# Mutations in a minibinder against a Pararhizobium outer membrane protein

## The starting design

The starting design is a 72-residue minibinder with two main helices, both lying against an outer membrane protein from an unclassified Pararhizobium.

Target sequence: MFFRKMGFVGSALLLSGGLALAADLPQTVYVEPIEPAPLPPAGFYASLHAGYVMPGDVDGEIVFPAAPSTRNISVDVEDGYRFGGALGYDFNSMIGIEAEVSYFEMDVDSISVAGPAPGGVTAPTSGDASVLTLMGNVIVGQQYDRWRPYVGVGAGAARVDLDITIPALPNNLHDNDWAFAGQAFVGLDYSLTDTVSLGARYRYLHIASTDYADEAPDPVSIDSFGTHSIEAAVKVKFGG

Starting binder sequence: SLDDMSDEEREKLAKEIAKFVKKGIRKMKKPLKEAKADLEERIKNAPDGDDAFDRALLDFVEAALDILDALD

In silico complex, binder last:
Amino acid sequence: MFFRKMGFVGSALLLSGGLALAADLPQTVYVEPIEPAPLPPAGFYASLHAGYVMPGDVDGEIVFPAAPSTRNISVDVEDGYRFGGALGYDFNSMIGIEAEVSYFEMDVDSISVAGPAPGGVTAPTSGDASVLTLMGNVIVGQQYDRWRPYVGVGAGAARVDLDITIPALPNNLHDNDWAFAGQAFVGLDYSLTDTVSLGARYRYLHIASTDYADEAPDPVSIDSFGTHSIEAAVKVKFGG
Amino acid sequence: SLDDMSDEEREKLAKEIAKFVKKGIRKMKKPLKEAKADLEERIKNAPDGDDAFDRALLDFVEAALDILDALD
């Protein structure tokens, strides 16, 4: 693991016991930054982000019990916007964890139902899909002057809330479900001051399948899907 | 360019950003309370032991709300 290598190099210098004294001198080219005042090894932060969300394909199934039949559906979802915040804790200059809450909406333009008829049926819709995410993230980065590139991964859940009206059907779909969610992101922070930074990130969020049986006589399921986002972020460190 | 900003401009912008973040974090309390209520109902109605996922989420939501309450 790459950060074990970095931690191991530091530990090796300390743990070599006096026998590595001469070997340590040739490694003085290995210059560690001298910090004028070491920051506390731990620190809390808060952050906000906002961004543009680009959903991948959203597919699923609808069950018509009276027919009976099960039909594939495809949901035409527009790009949307996301907003979120996080509270986090940096263990050191490289590794941190955070709890994140975010929200985004995507308009639903139409639903296509595969049919026995050629081409199936596409119905115009009014409404949206909204997603609330609750994520725990691990973030690894490296500070280079004011710049900090980082990567992160996270796991948690998403609440997918559908509020869709299809004029051709007797029932509206107005229901929600919770699903496991995983995400990965890469980003770059710029330290405006010692405590405030600005950043940009790319995120991929994966949401597991959801089911919407309780609100309609014709149950709907949505397959797992992903979203991509480009986000601007602000981060404020506090405490020590 | 951000690197061309003066120290005074940086401090002024940083203060505005910190104020914005504090307000934004406080706004998360409402959706978290709504998620808590929803998860509590799901756990109450869960068939037979199928609530471990929802309980983990509830723990996360309650911890987040406790932190937000402490910040108020």

All structures and binding effects described here are computed from modelled interfaces, and none is measured.

The interface is mostly hydrophobic. The binder's N-terminal end rests near target Tyr190 and Leu192, and its first helix runs past target Leu48, Leu87 and Val101 to Trp178. There, binder Asp38 and Arg42 form salt bridges with target Arg159 and Asp177, respectively. The second helix returns across target Trp178, Ala157, Leu134 and Leu87.

Each step mutates the binder and compares the result with the parent, the best design up to that point.

## Step 1: Asparagine in place of Gly24, tyrosine in place of Phe60

Set against the parent, this double mutant is predicted to bind about equally well. Asn24, in the first helix, only grazes target Leu48, as the glycine does. In the second helix, Phe60 packs against target Ala99, Leu134 and Met135. Tyr60 packs against Ala99, Val101 and Leu134 and adds hydrogen bonds to the backbone of target Glu100 and Met135. Binder Ile25 and Phe53 lose some packing, which may offset the new bonds. The parent is retained.

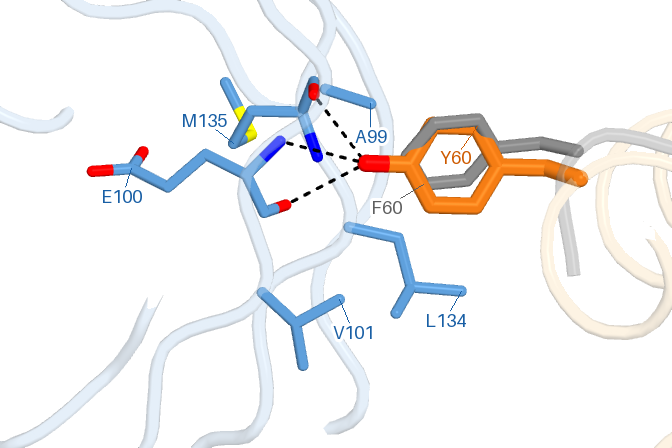
Tyrosine in place of Phe60 beside target Ala99, Glu100, Val101, Leu134 and Met135, with the old side chain gray, the new one orange and the target's residues blue. Here and below, any dashes link polar atoms that lie close in one sampled model; some don't hold up in repeat predictions, and the text doesn't count them.

## Step 2: Isoleucine in place of Leu39, arginine in place of Leu68

Introduced into the parent, these mutations produce a predicted loss in binding. Ile39 keeps the leucine's contact with target Trp178. Arg68, late in the second helix, gives up most of the packing against target Leu87, and binder Ile25 also loses that partner. A charged side chain is a plausible mismatch for this nonpolar patch, although the isoleucine may contribute. Neither mutation is kept.

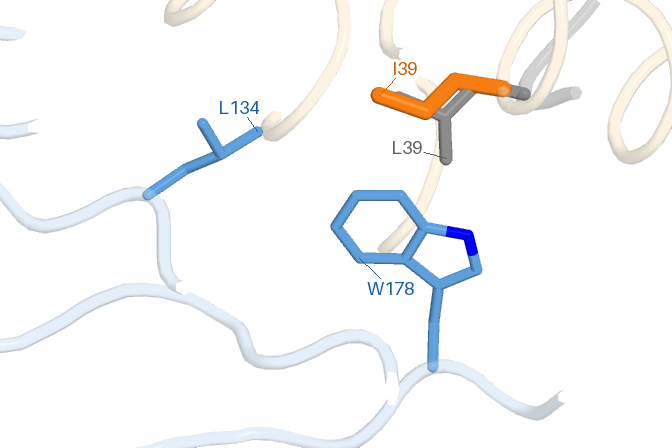
Isoleucine in place of Leu39, with target Leu134 and Trp178.

## Step 3: Aspartate in place of Glu11, isoleucine in place of Arg42

The net result of this pair is poorer predicted binding. Position 11 is peripheral, and either acid only brushes target Thr193. Arg42, toward the end of the first helix, pairs with target Asp177 and lies against Trp178, whereas the shorter, uncharged isoleucine forms no salt bridge and hardly reaches the ring. That change is the likelier cause, though it is not tested alone. The parent stands.

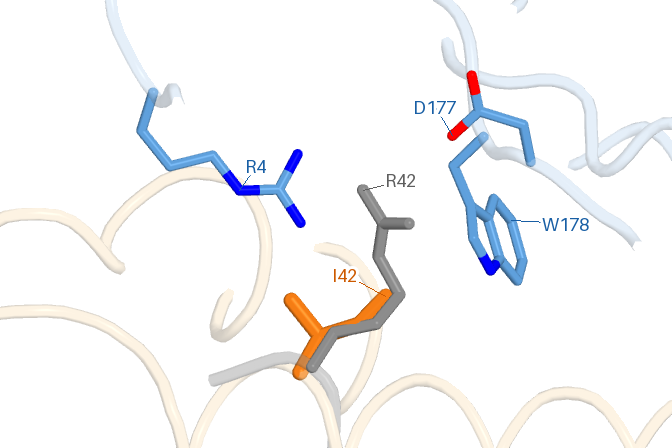
Isoleucine in place of Arg42, near target Asp177 and Trp178.

## Step 4: Leucine in place of Pro31, tyrosine in place of Leu39

Predicted affinity for this variant falls far below the parent's. In the parent's first helix, Pro31 sits just within reach of target Leu132, and Leu39 packs against target Trp178. The variant cannot be placed on the target with confidence, so it offers no contacts to interpret. Both side chains are larger than those they replace, which makes crowding a possibility. The pair is discarded.

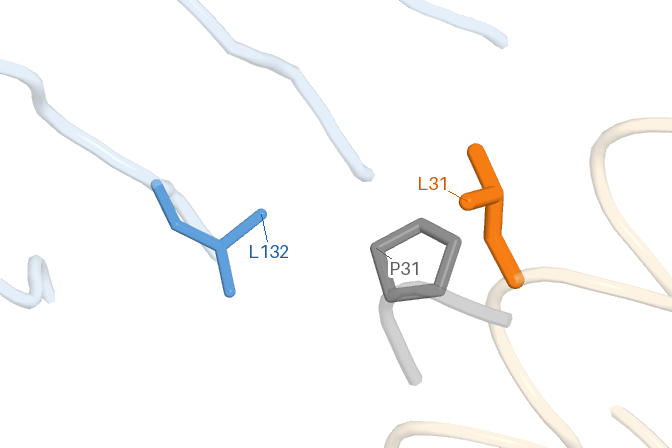
Leucine in place of Pro31, with target Leu132.

## Step 5: Alanine in place of Lys44

Compared with the parent, the alanine variant is indistinguishable in predicted binding. Neither side chain makes a persistent contact with the target from this position in the first helix, so the lysine's charge appears dispensable for the interface. The parent is unchanged.

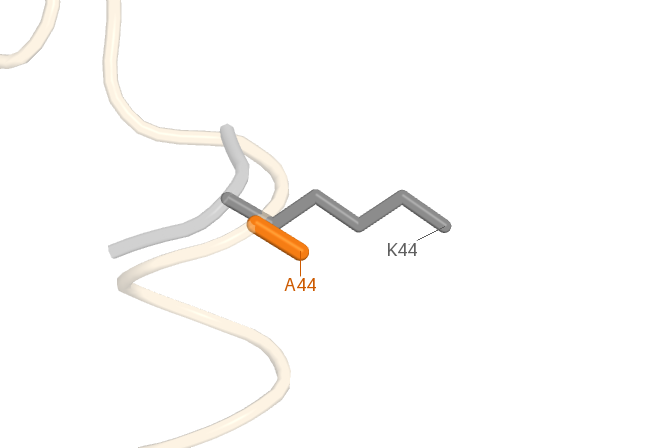
Alanine in place of Lys44, with no target residue close enough to draw.

## Step 6: Tyrosine in place of Phe20, phenylalanine in place of Leu32

These two first-helix mutations produce no net change in predicted binding. Tyr20 loses most of the phenylalanine's contact with target Leu48. Phe32 keeps the leucine's packing against target Val101 and extends to Leu134. A small loss and a small gain may cancel, or both mutations may simply be tolerated. Neither is carried forward.

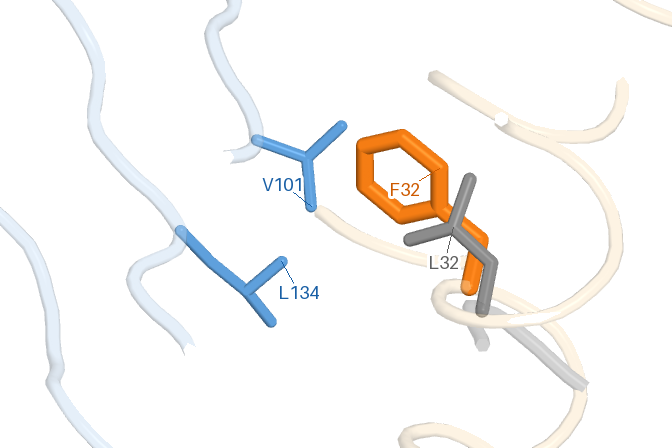
Phenylalanine in place of Leu32, with target Val101 and Leu134.

## Step 7: Alanine in place of Pro31

The outcome of this single mutation is improved predicted binding. Where the proline only skims target Leu132, Ala31 packs against target Tyr103, and the binder shifts on the surface. Binder Lys27 gains contact with Tyr103 and a salt bridge to target Glu105, and binder Leu32 reaches Leu132. The N-terminal contacts with target Tyr190 disappear, as does an unfavorable approach of binder Arg10 to target Arg146.

Proline lacks a backbone amide hydrogen and tends to bend a helix. Alanine probably allows a more regular helix while remaining small enough to sit close to the target. This variant becomes the parent.

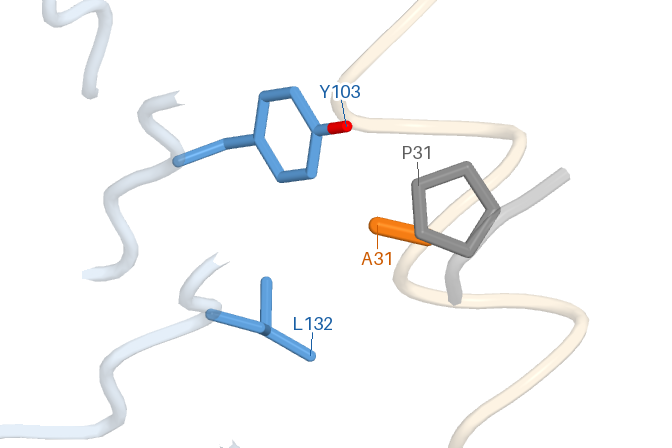
Alanine in place of Pro31 near target Tyr103 and Leu132, with the old binder laid onto the new pose.

## Step 8: Arginine in place of Phe20, serine in place of Leu39

Predicted affinity declines sharply with this pair. In the shifted parent, Phe20 packs against target Ala50 and Tyr81, and Leu39 against target Trp178. Neither polar replacement holds a contact. Binder Asp38 and Arg42 also lose their hold on Trp178, and binder Leu57 leaves target Ala157. Two separate hydrophobic anchors appear to be removed at once, and their shares of the loss are unknown. The parent is retained.

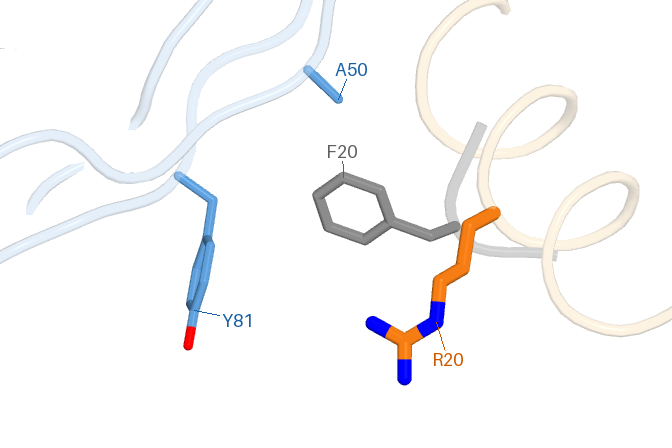
Arginine in place of Phe20, with target Ala50 and Tyr81.

## Step 9: Phenylalanine in place of Gly24, asparagine in place of Lys27

Against the parent, this variant's predicted binding is far inferior. Gly24 has little contact with target Phe83, whereas Phe24 covers target Leu48, Phe83, Gly84 and Gly85. Asn27 also meets Phe83 but gives up the lysine's contacts with target Tyr103 and Glu105, including the salt bridge. Although binder Asp38 and Arg42 gain polar contacts, Met28, Leu32 and Phe60 each lose a packing partner. The new ring may wedge its neighbors away from the target, and the lost salt bridge could also matter. Both mutations are dropped.

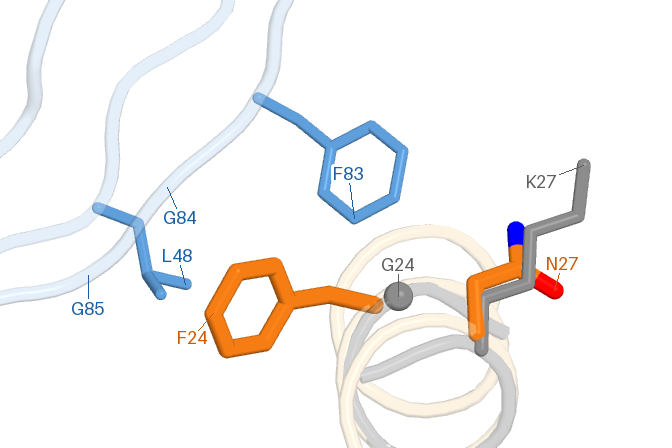
Phenylalanine in place of Gly24 and asparagine in place of Lys27 near target Leu48, Phe83, Gly84 and Gly85, with the old binder laid onto the new pose.

## Step 10: Leucine in place of Phe60

Placing leucine here produces a loss in predicted binding. The parent's phenylalanine spans target Ala99, Glu100, Val101, Leu134 and Met135, while leucine makes only marginal contact with Leu134. Hydrophobicity alone therefore seems insufficient, and the site probably needs the reach and flat face of a ring. Phe60 stays.

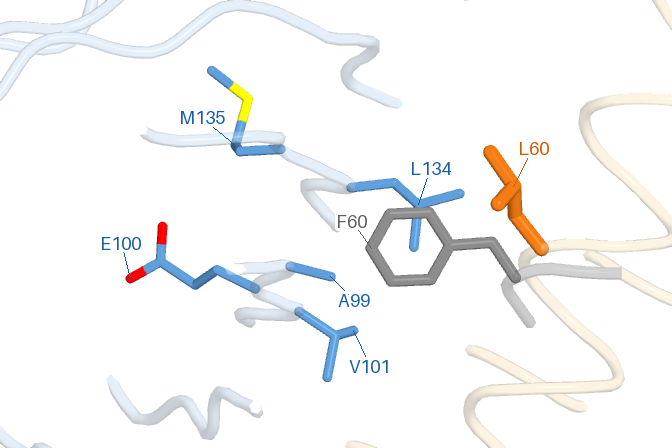
Leucine in place of Phe60, with target Ala99, Glu100, Val101, Leu134 and Met135.

## Step 11: Asparagine in place of Gly24, tyrosine in place of Phe60

On the Ala31 parent, the pair from step 1 gives better predicted binding. Asn24 now donates or accepts a hydrogen bond at target Tyr81 and packs against Phe83, which the glycine scarcely reaches. Tyr60 keeps the aromatic packing against target Ala99, Val101 and Leu134, and again bonds to the backbone of Glu100 and Met135. Binder Lys27 loses its contact with target Tyr103.

The shift that accompanies Ala31 apparently gives the asparagine partners it lacks in step 1, so a neutral pair can become useful in another pose. Neither mutation is tested alone, and both enter the new parent.

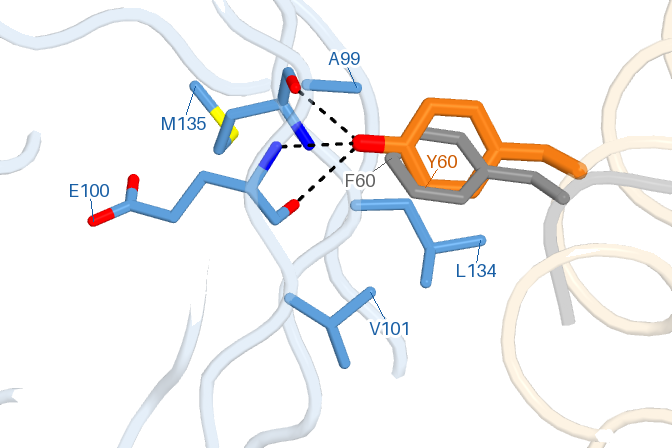
Tyrosine in place of Phe60, with target Ala99, Glu100, Val101, Leu134 and Met135.

## Step 12: Isoleucine in place of Tyr60

Predicted affinity with isoleucine is far lower than the parent's. Only the packing against target Leu134 survives. The contacts with target Ala99 and Val101 are lost, along with the hydrogen bonds to the backbone. Like leucine, isoleucine seems too short to fill this site, and it has no hydroxyl to offer. Tyr60 is kept.

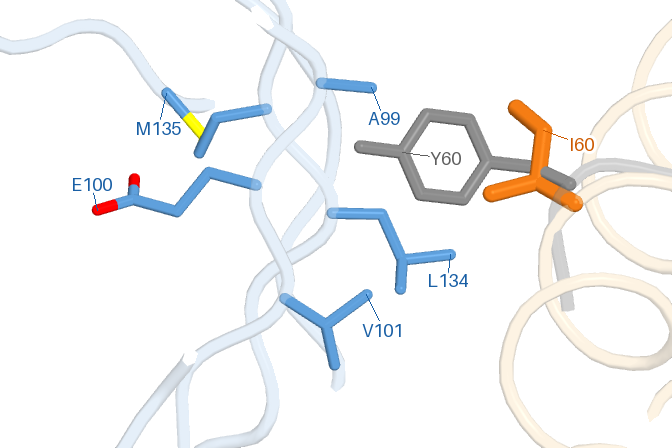
Isoleucine in place of Tyr60, with target Ala99, Glu100, Val101, Leu134 and Met135.

## Step 13: Glutamate in place of Ala18

The glutamate variant matches the parent in predicted binding. Ala18 packs against target Val236 in the starting design, but in the present pose neither alanine nor glutamate has a lasting partner. The position seems to have left the interface, which would explain why it tolerates a charge. The mutation is not adopted.

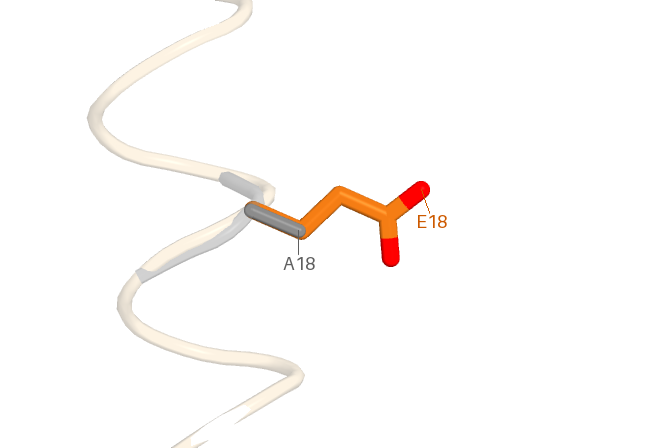
Glutamate in place of Ala18, with the old binder laid onto the new pose and no target residue close enough to draw.

## Step 14: Tryptophan in place of both Leu57 and Val61

Together, these second-helix mutations produce a large loss in predicted binding. In the parent, Leu57 packs against target Ala157 and Trp178, and Val61 against target Leu134. The variant adopts a different pose, with Trp57 on target Met135 and Gly156, and Trp61 on target Ala99, Glu100, Leu134 and Met135. The latter patch is the one binder Tyr60 occupies in the parent, suggesting that the added bulk forces the helix out of register. The parent stands.

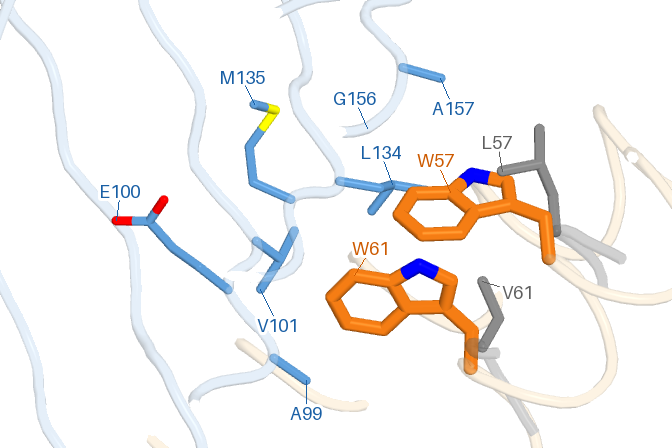
Tryptophan in place of Leu57 and Val61 near target Ala99, Leu134, Met135 and Ala157, with the old binder laid onto the new pose.

## Step 15: Proline in place of Asp48, phenylalanine in place of Ala56

This pair leaves predicted binding essentially unaffected. Binder position 48 lies in the loop between the helices and position 56 in the second helix. Neither engages the target consistently before or after mutation, so the stiffer loop residue and the added ring have no evident partner. Neither is kept.

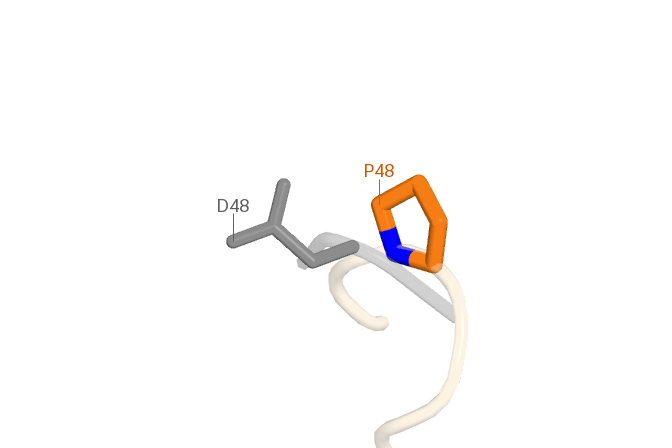
Proline in place of Asp48, with no target residue close enough to draw.

## Step 16: Phenylalanine in place of Ala56

Alone, this mutation shows no departure from the parent in predicted affinity. Like the alanine, the ring finds no stable contact with the target. The result also argues against opposing effects hiding each other in step 15. The parent is unchanged.

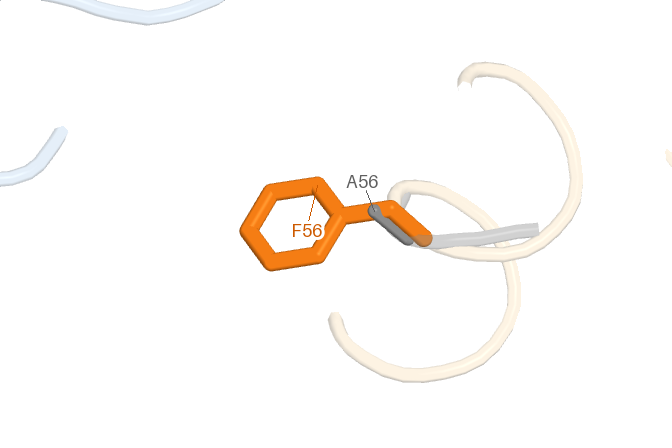
Phenylalanine in place of Ala56, with no target residue close enough to draw.

## Step 17: Valine in place of Ala31, methionine in place of Leu39

Set against the parent, this variant is predicted to bind far more weakly. The pose differs, and Val31 trades the alanine's packing against target Tyr103 for glancing contacts with target Val101 and Leu132. Met39 still meets target Trp178. Valine is bulkier than alanine and less suited to a helix, so it may disturb the close fit. However, every variant altered at position 39 also fares worse, and the two effects cannot be separated. Both mutations are discarded.

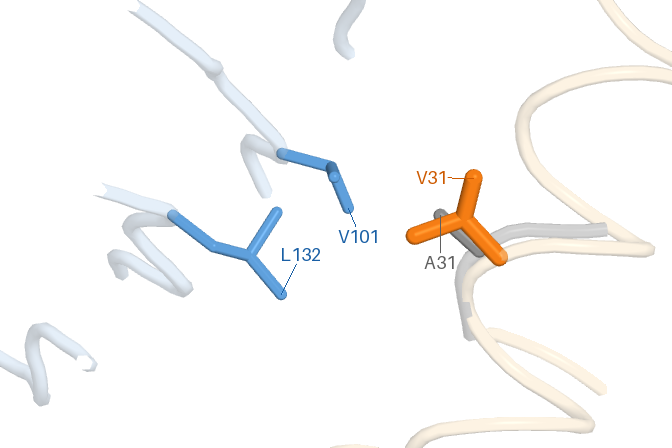
Valine in place of Ala31 near target Val101 and Leu132, with the old binder laid onto the new pose.

## Step 18: Glutamate in place of Tyr60

Introducing glutamate produces a loss in predicted binding. The tyrosine's packing and hydrogen bonds give way to faint contacts with target Leu134 and Ala157, and the binder shifts. Binder Met28 and Ala35 gain contacts, but Arg42, Leu57 and Val61 lose packing against target Trp178, Ala157 and Leu134, respectively. A carboxylate probably suits this largely nonpolar site poorly, and it cannot supply the ring's surface. The parent is retained.

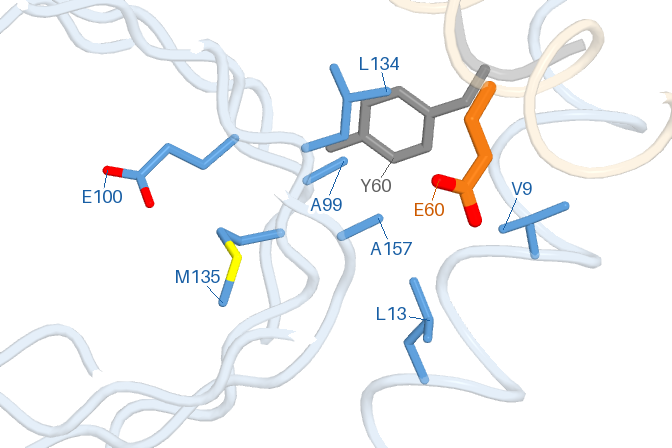
Glutamate in place of Tyr60, with target Ala99, Glu100, Leu134, Met135 and Ala157.

## The final design

The best design is the step 11 variant, with asparagine in place of Gly24, alanine in place of Pro31 and tyrosine in place of Phe60. Its predicted binding is far better than that of the starting design, and its interface is modelled with confidence.

Final binder sequence: SLDDMSDEEREKLAKEIAKFVKKNIRKMKKALKEAKADLEERIKNAPDGDDAFDRALLDYVEAALDILDALD

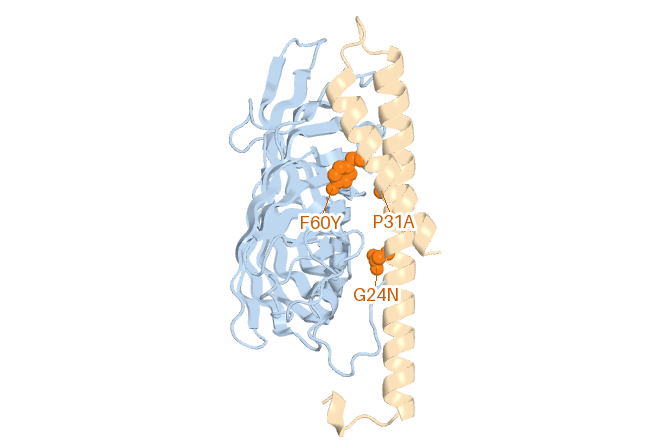
The whole final complex, with the target pale blue, the binder pale orange and the side chains that differ from the start shown as orange spheres.

## What the target wants from a binder

The predictions favor two helices laid across a mostly nonpolar face of the target's strands. The clearest preference is for an aromatic ring at binder position 60, over target Ala99, Val101 and Leu134. Tyrosine there also bonds to the target backbone, while leucine, isoleucine and glutamate all weaken predicted binding. At binder position 31, the models favor a small, helix-forming alanine against target Tyr103.

Evidence for the other positions comes from paired mutations and modelled contacts. Binder Phe20, Asn24, Ile25 and Met28 gather around target Phe83, with the compact, polar Asn24 bonding to Tyr81. Binder Leu32 covers target Val101 and Leu132, and Val61 meets Leu134. Target Trp178 is surrounded by binder Ala35, Leu39, Leu57 and the long Arg42, while binder Asp38 bonds to it and pairs with target Arg159.

The predictions argue against proline in the middle of the first helix, polar replacements for the hydrophobic anchors, and much added bulk at binder positions 24, 31, 57 and 61. Leucine remains the safest choice at position 39. The substitutions tried at binder positions 18, 44, 48 and 56, which have no consistent partner on the target, make little predicted difference.